# Substitutions in a minibinder against a bacterial GGDEF domain

The target is a bacterial GGDEF domain-containing protein, possibly a single domain of a longer chain. The site combines a helical face with neighbouring loops and strands, presenting aromatic and aliphatic side chains among charged ones.

Target sequence: MLRETVSKIFGLQREIKDLRTKVEELSWDEPFGMWTRGAFLQFCRVMPRGIKTVAFIDFDDIHSLNERYGYSEVNRRVRSTFSIPFRRSDLIARWFSGDEIVILLDCDREGAELKIAQLHESARRHRLTFTYEIGEWDVGRQSILKVMENLSVKTSRKKTSSRNR

Starting minibinder, 77 residues: MDKEKLKEFARKLIKAPKEERLKLFLDFAKENGVSVLDNLFAMAMAQAFREISPTGKEANKNIKILFKLLEEARKRQ

Predicted structure:
């Protein structure tokens, strides 16, 4: 009985992992007009060695905005925010939720801050604000997942700190 | 590389028999002096597939073809 229960739990864990893998095979997020997390990770796997700049963006108050205006309108605002110019080498993708976006930029930190400033102005024109973090990814020496985890934690701490102030 | 050339090739890949796609893909890369392991080439091809696709659903289907070709090409390198 216990042995069969443990085996069933491991079987369910494998099934969940398999379903997540299938979802991550989807490549384009049409409502947001950007790459999915799965596509982003596939591009990262073929990325040549070197230092890349990564920006993590977390749009503010998305739950409240969805309640007030509906998912379709809020998704359109997010999509429109990213209509500013980007280089062909830039990657813009969904992360885990509809309010989390990752951008891989072919520039240094100073250039990334300038692009983020443009993005903030675009977001304001579409009545959105966001919290962000910028970091570096040493391709071939660091896991992109660990880089993203660190940026996500830093962004979350910024949101919590701002709310308590 | 010319954006219209990539789109034309992407259309050719979609129309080609499944079993011929890898050869076409490797030949195209060789003829144009690009590595199938080059991320900028992979991104440009994915963008080409997206732009020729009439819907997001079709784009997802077509880009999946590309990612499978990239994985197969990597095994041969």
């Amino acid at each position: 009985m216990l042995r069969e229960t443990v085996s069933k739990i491991f079987g369910l864990q494998r099934e969940i992992k398999d379903l997540r893998t299938k979802v991550e095979e989807l490549s384009w997020d049409e409502p947001f007009g950007m790459w999915t997390r799965g596509a982003f990770l596939q591009f990262c796997r073929v990325m040549p060695r070197g230092i890349k700049t990564v920006a993590f963006i977390d749009f503010d108050d998305i739950h409240s905005l969805n309640e007030r205006y509906g998912y379709s309108e809020v998704n359109r605002r997010v999509r429109s925010t990213f209509s500013i110019p980007f280089r062909r080498s830039d990657l813009i993708a969904r992360w885990f939720s509809g309010d989390e976006i990752v951008i891989l930029l072919d520039c240094d930190r100073e250039g990334a801050e300038l692009k983020i400033a443009q993005l903030h102005e675009s977001a304001r024109r579409h009545r959105l604000t966001f919290t962000y973090e910028i970091g570096e990814w040493d391709v071939g020496r660091q896991s992109i997942l660990k880089v993203m985890e660190n940026l996500s934690v830093k962004t979350s701490r910024k949101k919590t700190s701002s709310r308590n102030r | 590389m010319d954006k219209e050339k990539l789109k034309e090739f992407a259309r050719k890949l979609i129309k080609a028999p499944k079993e011929e796609r890898l050869k076409l893909f490797l030949d195209f890369a060789k003829e144009n002096g690009v590595s199938v392991l080059d991320n900028l080439f992979a991104m440009a091809m994915a963008q080409a597939f997206r732009e020729i696709s009439p819907t997001g659903k079709e784009a997802n289907k077509n880009i999946k073809i590309l990612f499978k070709l990239l994985e197969e090409a990597r095994k041969r390198q």

The starting binder engages through helices 3 and 4. Its Ala42, Met43, Ala46 and Phe67 gather around target Phe43, while its Arg50 lies against target Trp28. All structures and binding effects here, however plausible, are computed and not measured.

## 1. Arg50Ile

Benchmarked against the running best, still the starting design, Arg50Ile ranks lower for predicted binding and is dropped. Binder Arg50, on helix 3, rests on target Trp28, whereas the variant cannot be placed reliably. Arginine's long chain and flat, charged tip suit an indole ring, and isoleucine probably cannot reproduce that contact.

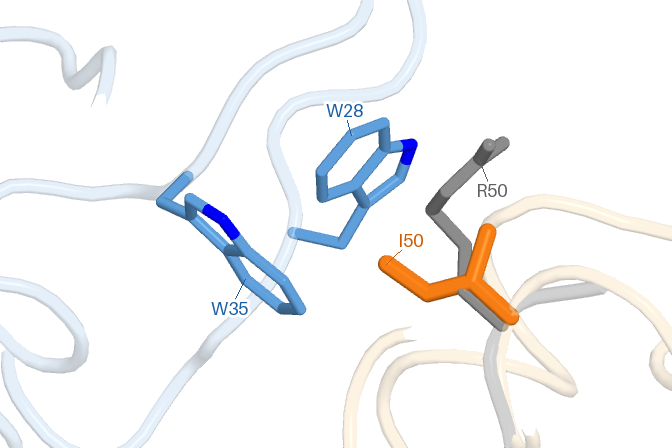
Arg50Ile, overlaid on the earlier design's pose near Trp28 and Trp35, with the old side chain gray, the new one orange and target residues blue. The close-ups each come from a single predicted structure, whose polar contacts are dashed; the text counts only contacts that most of the models share.

## 2. Glu71Gln

The predicted effect of Glu71Gln is that binding gets neither stronger nor weaker, and glutamate stays. This helix 4 residue only grazes target Gln42 and Arg45, so its charge may matter little at this stage. The variant's pose is uncertain, which limits the interpretation.

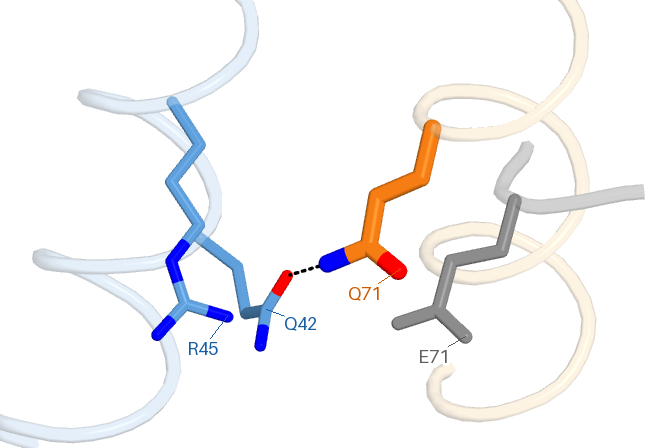
Glu71Gln beside target Gln42 and Arg45.

## 3. Asn60His

Modeling suggests that, upon Asn60His, the binder gains a great deal of affinity, making this the running best. On helix 4, asparagine hydrogen-bonds to the backbone of target Ser27. Histidine bonds to Ser27 and the Glu25 backbone, and its ring lies against Glu25 and Leu26. This fuller engagement apparently outweighs losing binder Ile63's contact with Ser27 and binder Lys64's salt bridge to Glu25.

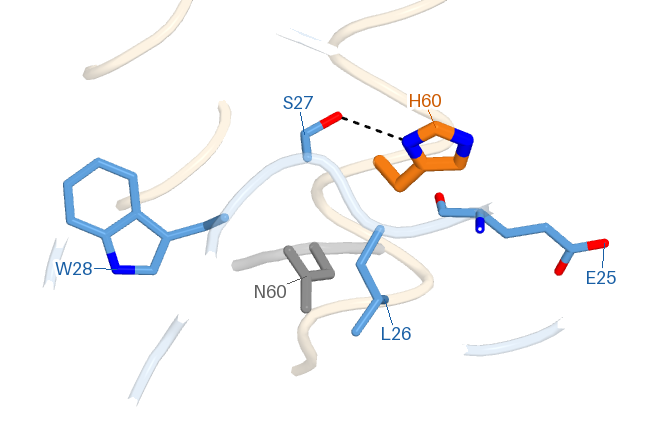
Asn60His with target Glu25, Leu26, Ser27 and Trp28.

## 4. Leu37Pro

Against the running best, Leu37Pro ranks higher for predicted binding and is carried forward. In the loop before helix 3, leucine only brushes target Pro48, and proline only brushes target Val46.

The gains are next door: binder Asp38 settles on Pro48, and binder Asn39 meets Val46 with packing and a backbone-to-backbone hydrogen bond. Proline may help by restraining the loop. In exchange, binder Leu40 leaves target Arg88, Met43 leaves target Ser89, and Arg74 loses its bond to the target's Met47 backbone.

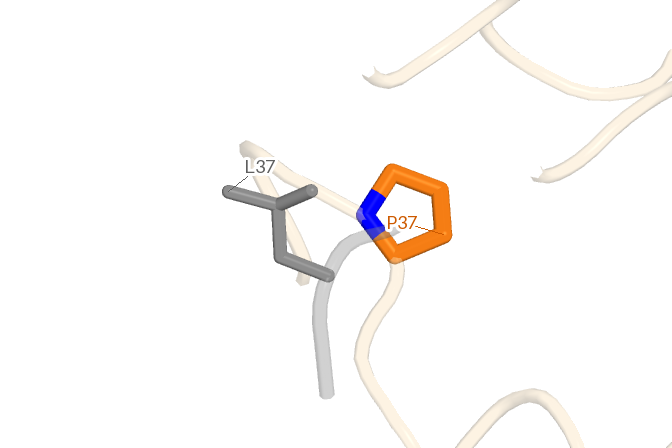
Leu37Pro, with the old binder overlaid on the new pose and no target residue near enough to draw.

## 5. Met43Leu, Ile63Leu and Phe67Tyr

The predicted effect of combining Met43Leu, Ile63Leu and Phe67Tyr is much weaker binding, so none is kept. In the running best, binder Met43 contacts target Phe43 and Leu91, Ile63 again touches target Ser27, and Phe67 covers target Ala39, Gln42 and Phe43. The variant has no dependable pose. Altered branching or an added hydroxyl could upset close packing, but the three effects cannot be separated.

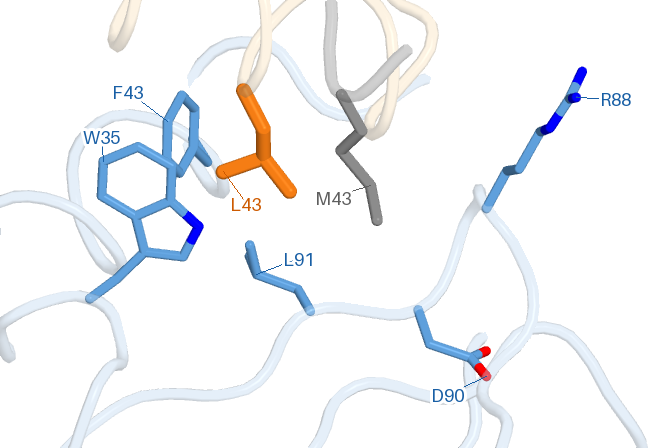
Met43Leu amid target Trp35, Phe43, Arg88, Asp90 and Leu91.

## 6. His60Tyr

Modeling suggests that His60Tyr costs the binder much of its affinity, and histidine stays. His60 leans on target Leu26 and hydrogen-bonds to Glu25 and Ser27; with tyrosine, no trustworthy complex emerges. The longer ring may be too bulky so close to the target's backbone.

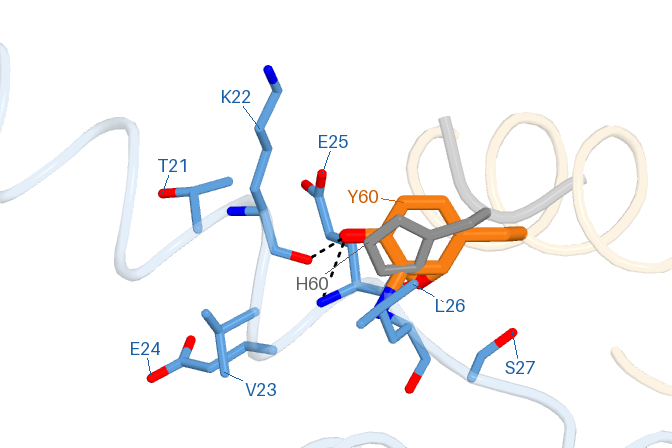
His60Tyr along the target stretch from Thr21 to Ser27.

## 7. Asn39Ser, Leu40Lys and Lys64Pro

Compared with the running best, the variant carrying Asn39Ser, Leu40Lys and Lys64Pro ranks far lower for predicted binding and is discarded. Ser39 preserves asparagine's backbone bond to target Val46 and its packing on Val46 and Met47. Lys40 gives up leucine's contact with target Ser89. Pro64 skims target Glu25, where lysine had no stable partner, and binder His60 loses a hydrogen bond to Ser27.

Proline could distort helix 4, and lysine may be unwelcome near target Arg88, but neither is tested alone.

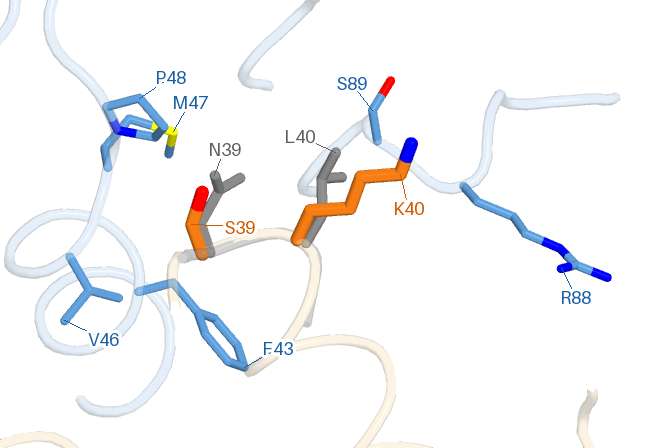
Asn39Ser and Leu40Lys near target Val46, Met47, Pro48, Arg88 and Ser89.

## 8. Ala42Pro

The computed effect of Ala42Pro is far weaker binding, so alanine remains. Its methyl group sits against target Phe43, while the variant finds no convincing pose. Proline lacks the amide hydrogen that a helix relies on, and probably disturbs helix 3 where it meets the target.

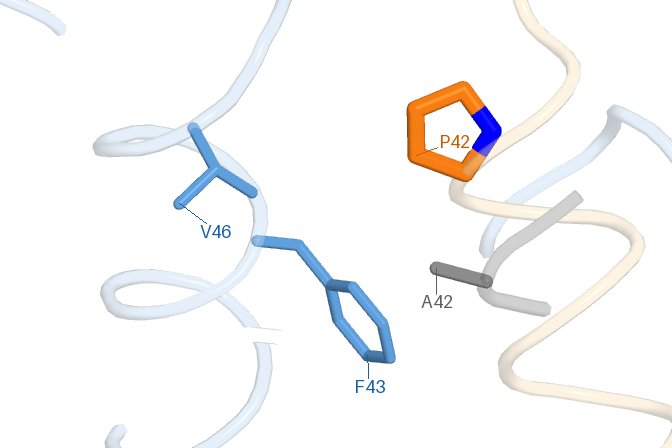
Ala42Pro facing target Phe43 and Val46.

## 9. Asn39Arg

Upon Asn39Arg, modeling suggests a large loss of affinity, and the substitution is dropped. Arginine keeps contact with target Met47 and reaches Ser89, bonding to its backbone, but abandons asparagine's packing and backbone bond with Val46. It also comes close to target Lys52, a likely source of repulsion. Binder Asp38 leaves target Pro48 and Arg50 leaves Trp35; a new salt bridge from binder Glu71 to target Arg45 does not appear to compensate.

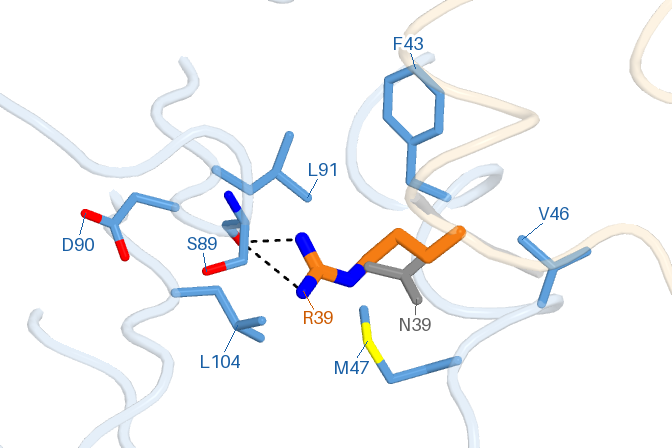
Asn39Arg with target Phe43, Val46, Met47, Ser89, Asp90 and Leu91.

## 10. Met43Phe

Benchmarked against the running best, Met43Phe ranks far lower for predicted binding and is not kept. The ring retains methionine's contacts with target Phe43 and Leu91 and adds Met47 and Ser89. Binder Leu40 also reaches target Arg88, and Glu71 pairs with Arg45. However, binder Asp38 and Asn39 release target Pro48 and Val46. The rigid ring may shift helix 3, though the contacts alone do not explain so large a drop.

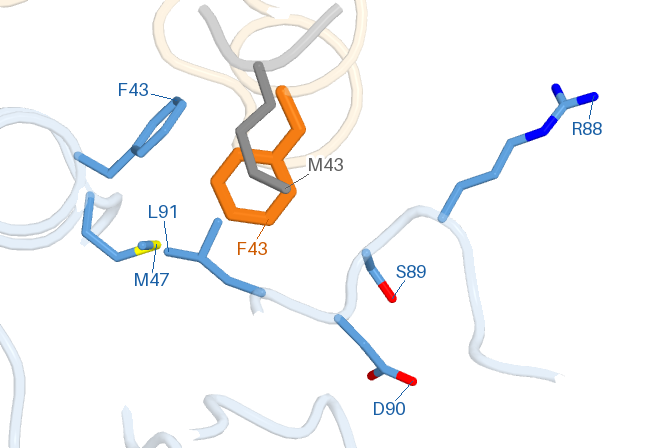
Met43Phe among target Phe43, Met47, Arg88, Ser89, Asp90 and Leu91.

## 11. Ala46Leu

Ala46Leu is expected to make binding much weaker, so it is set aside. Binder Ala46, on helix 3, fits against target Trp35 and Phe43, and the leucine variant yields no reliable arrangement. These rings probably leave room for little more than a methyl group.

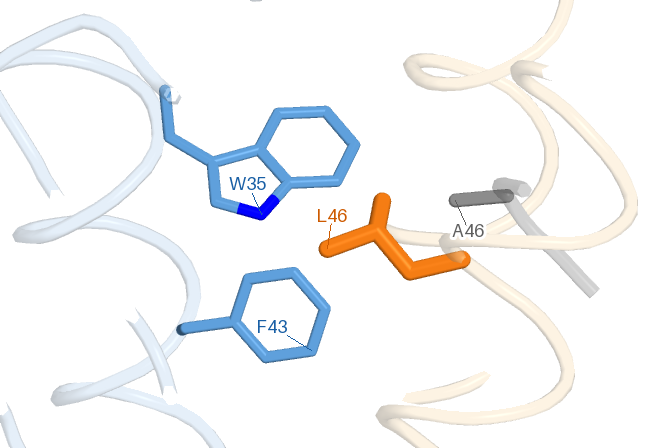
Ala46Leu against target Trp35 and Phe43.

## 12. His60Val

Modeling suggests that, upon His60Val, affinity falls sharply, and histidine again stays. With no credible pose for the variant, histidine's contacts along target Glu25 to Ser27 have no visible replacement. Valine's side chain cannot hydrogen-bond, and its branching near the backbone may fit poorly here and disfavor the helix.

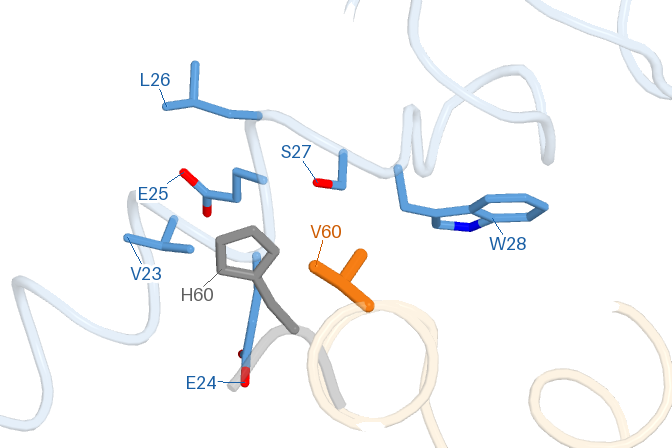
His60Val beside target residues Val23 to Trp28.

## 13. Met43Glu

Relative to the running best, Met43Glu ranks lower for predicted binding and is rejected. Glutamate still lies on target Phe43 and Leu91, and adds packing and a hydrogen bond with Trp35. Binder Leu40, Gln47 and Arg74 gain contacts with target Arg88, Trp35 and Met47, respectively, while Asp38 and Asn39 let go of Pro48 and Val46. Burying a carboxylate among hydrophobic side chains plausibly costs more than these gains repay.

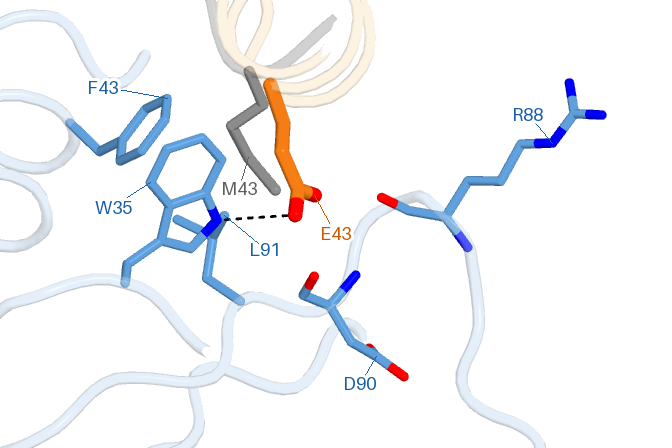
Met43Glu with target Trp35, Phe43, Arg88, Asp90 and Leu91.

## 14. Leu40Val

The predicted effect of Leu40Val is stronger binding, and it joins Pro37 and His60 in the running best. Both leucine and valine rest on target Ser89 from the start of helix 3, so the contacts do not explain the gain. The shorter valine may simply sit more comfortably against that loop.

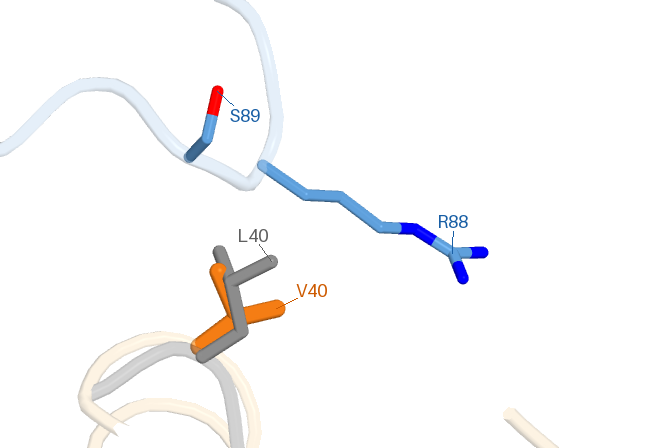
Leu40Val next to target Arg88 and Ser89.

## 15. Ile63Thr

Modeling suggests that the binder loses affinity upon Ile63Thr, so isoleucine is retained. Threonine still touches target Ser27, but binder His60, a turn away on helix 4, loses a hydrogen bond to that serine. The smaller, more polar side chain may support this corner of the interface less well.

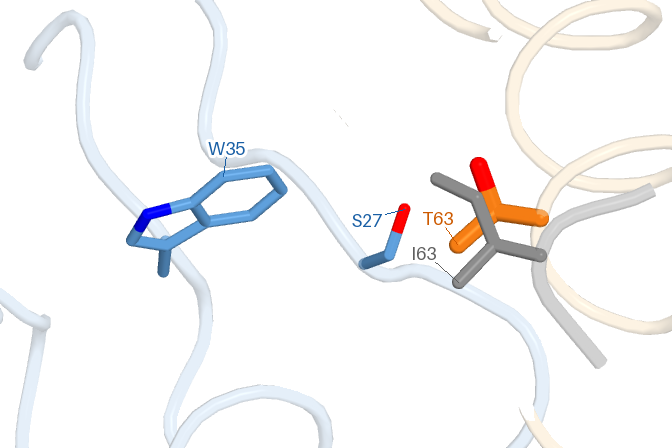
Ile63Thr near target Ser27 and Trp35.

## 16. Arg50Tyr

Set against the running best, Arg50Tyr ranks far lower for predicted binding and is dropped. Arginine spans target Trp28 and Trp35; tyrosine keeps Trp28 and hydrogen-bonds to Glu30, but loses Trp35. Binder residues 39, 40 and 43 gain contacts around target Arg88 and Ser89, while those of Asp38 with Pro48 and Asn39 with Val46 disappear. A neutral ring seems a poor substitute for a flexible cation beside tryptophans and a glutamate.

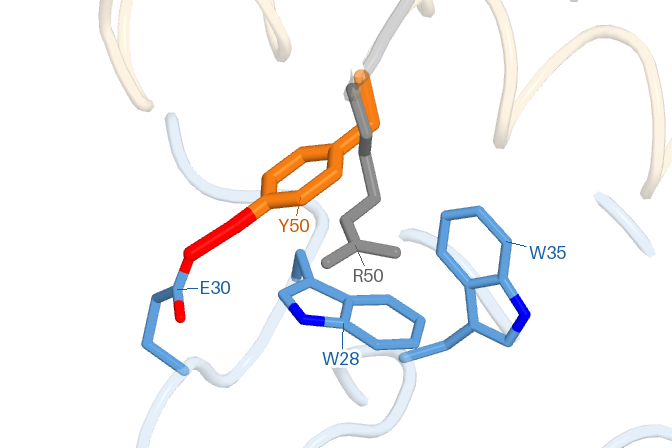
Arg50Tyr with target Trp28, Glu30 and Trp35.

## 17. Arg50Ala

The expected effect of Arg50Ala is much weaker binding, and arginine stays. The variant cannot be positioned with any certainty, and a methyl group is presumably too short to cover target Trp28 and Trp35 as arginine does. Together with isoleucine and tyrosine, this suggests a need for both reach and positive charge.

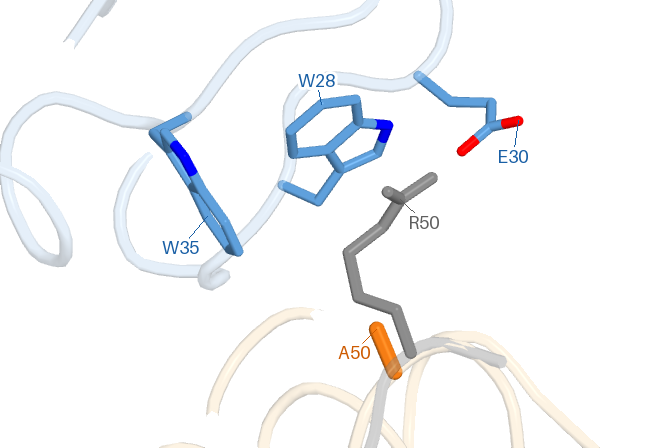
Arg50Ala, overlaid on the earlier design's pose, near target Trp28, Glu30 and Trp35.

## 18. Pro37Gln, Met43Tyr and His60Ala

Modeling suggests that, upon Pro37Gln, Met43Tyr and His60Ala together, the binder gains affinity, and all three are kept. Gln37 brushes target Pro48 in place of Val46. Tyr43 preserves methionine's packing on target Phe43 and Leu91 and extends to Ser89 and Asp90. Ala60 keeps contact with target Leu26 but forfeits histidine's bonds to Ser27. Binder Val40 gains target Arg88, and Gln47 gains Trp28 and Trp35, while Asp38 and Asn39 release Pro48 and Val46.

No single substitution can take the credit. Tyrosine's polar tip may suit the Ser89–Asp90 loop better than phenylalanine's bare ring, but its background also differs. Evidently neither the His60 hydrogen bonds nor the Asn39–Val46 bond is indispensable.

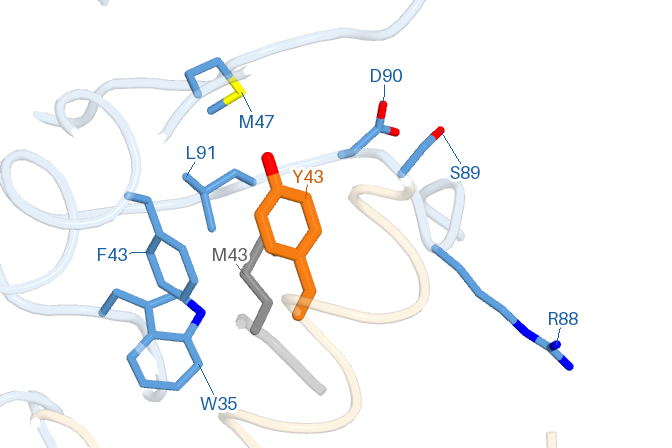
Met43Tyr amid target Trp35, Phe43, Met47, Arg88, Ser89, Asp90 and Leu91.

## What the predictions favor

Variant 18 is the overall best, with a confidently modeled interface and predicted binding far above the start. Its net substitutions are Leu37Gln, Leu40Val, Met43Tyr and Asn60Ala.

Final sequence: MDKEKLKEFARKLIKAPKEERLKLFLDFAKENGVSVQDNVFAYAMAQAFREISPTGKEAAKNIKILFKLLEEARKRQ

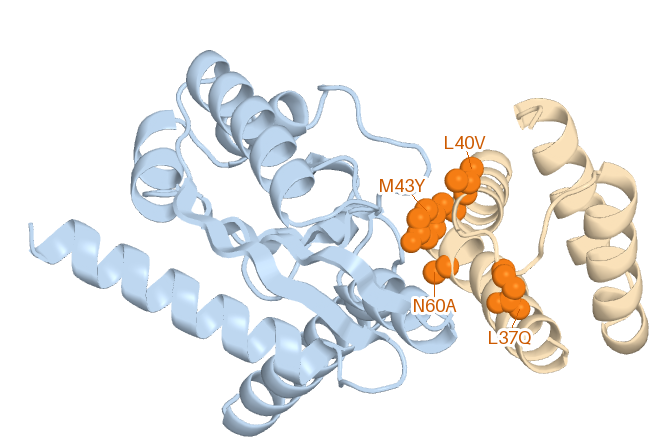
The final complex, with the target pale blue, the binder pale orange and side chains that differ from the start as orange spheres.

The predictions favor close packing around the target's aromatic residues, Trp28, Trp35 and Phe43. On binder helix 3, that means compact, nonpolar Val40 against target Arg88 and Ser89, small alanines at 42 and 46, and Gln47 across the tryptophans. Position 43 takes methionine or, alongside Gln37 and Ala60, tyrosine. Position 50 calls for arginine, which in the final model lies on target Trp28 and forms a salt bridge with Glu30.

On helix 4, position 60 meets target Leu26 with hydrogen-bonding histidine or, in the final combination, small alanine. Hydrophobic Ile63 contacts target Trp35, Phe67 covers Gln42 and Phe43, and Leu70 meets Val46. Binder Glu71 pairs with target Arg45, and Arg74 touches Pro48 and bonds to the Val46 backbone, though the value of these last contacts is not established.

The models argue against proline within the contact helices, arginine at binder position 39, phenylalanine or glutamate alone at 43, extra bulk at 46, tyrosine or valine at 60, threonine at 63, and replacing Arg50. Added contacts do not by themselves signal better predicted binding; size, shape and charge have to suit the site as well.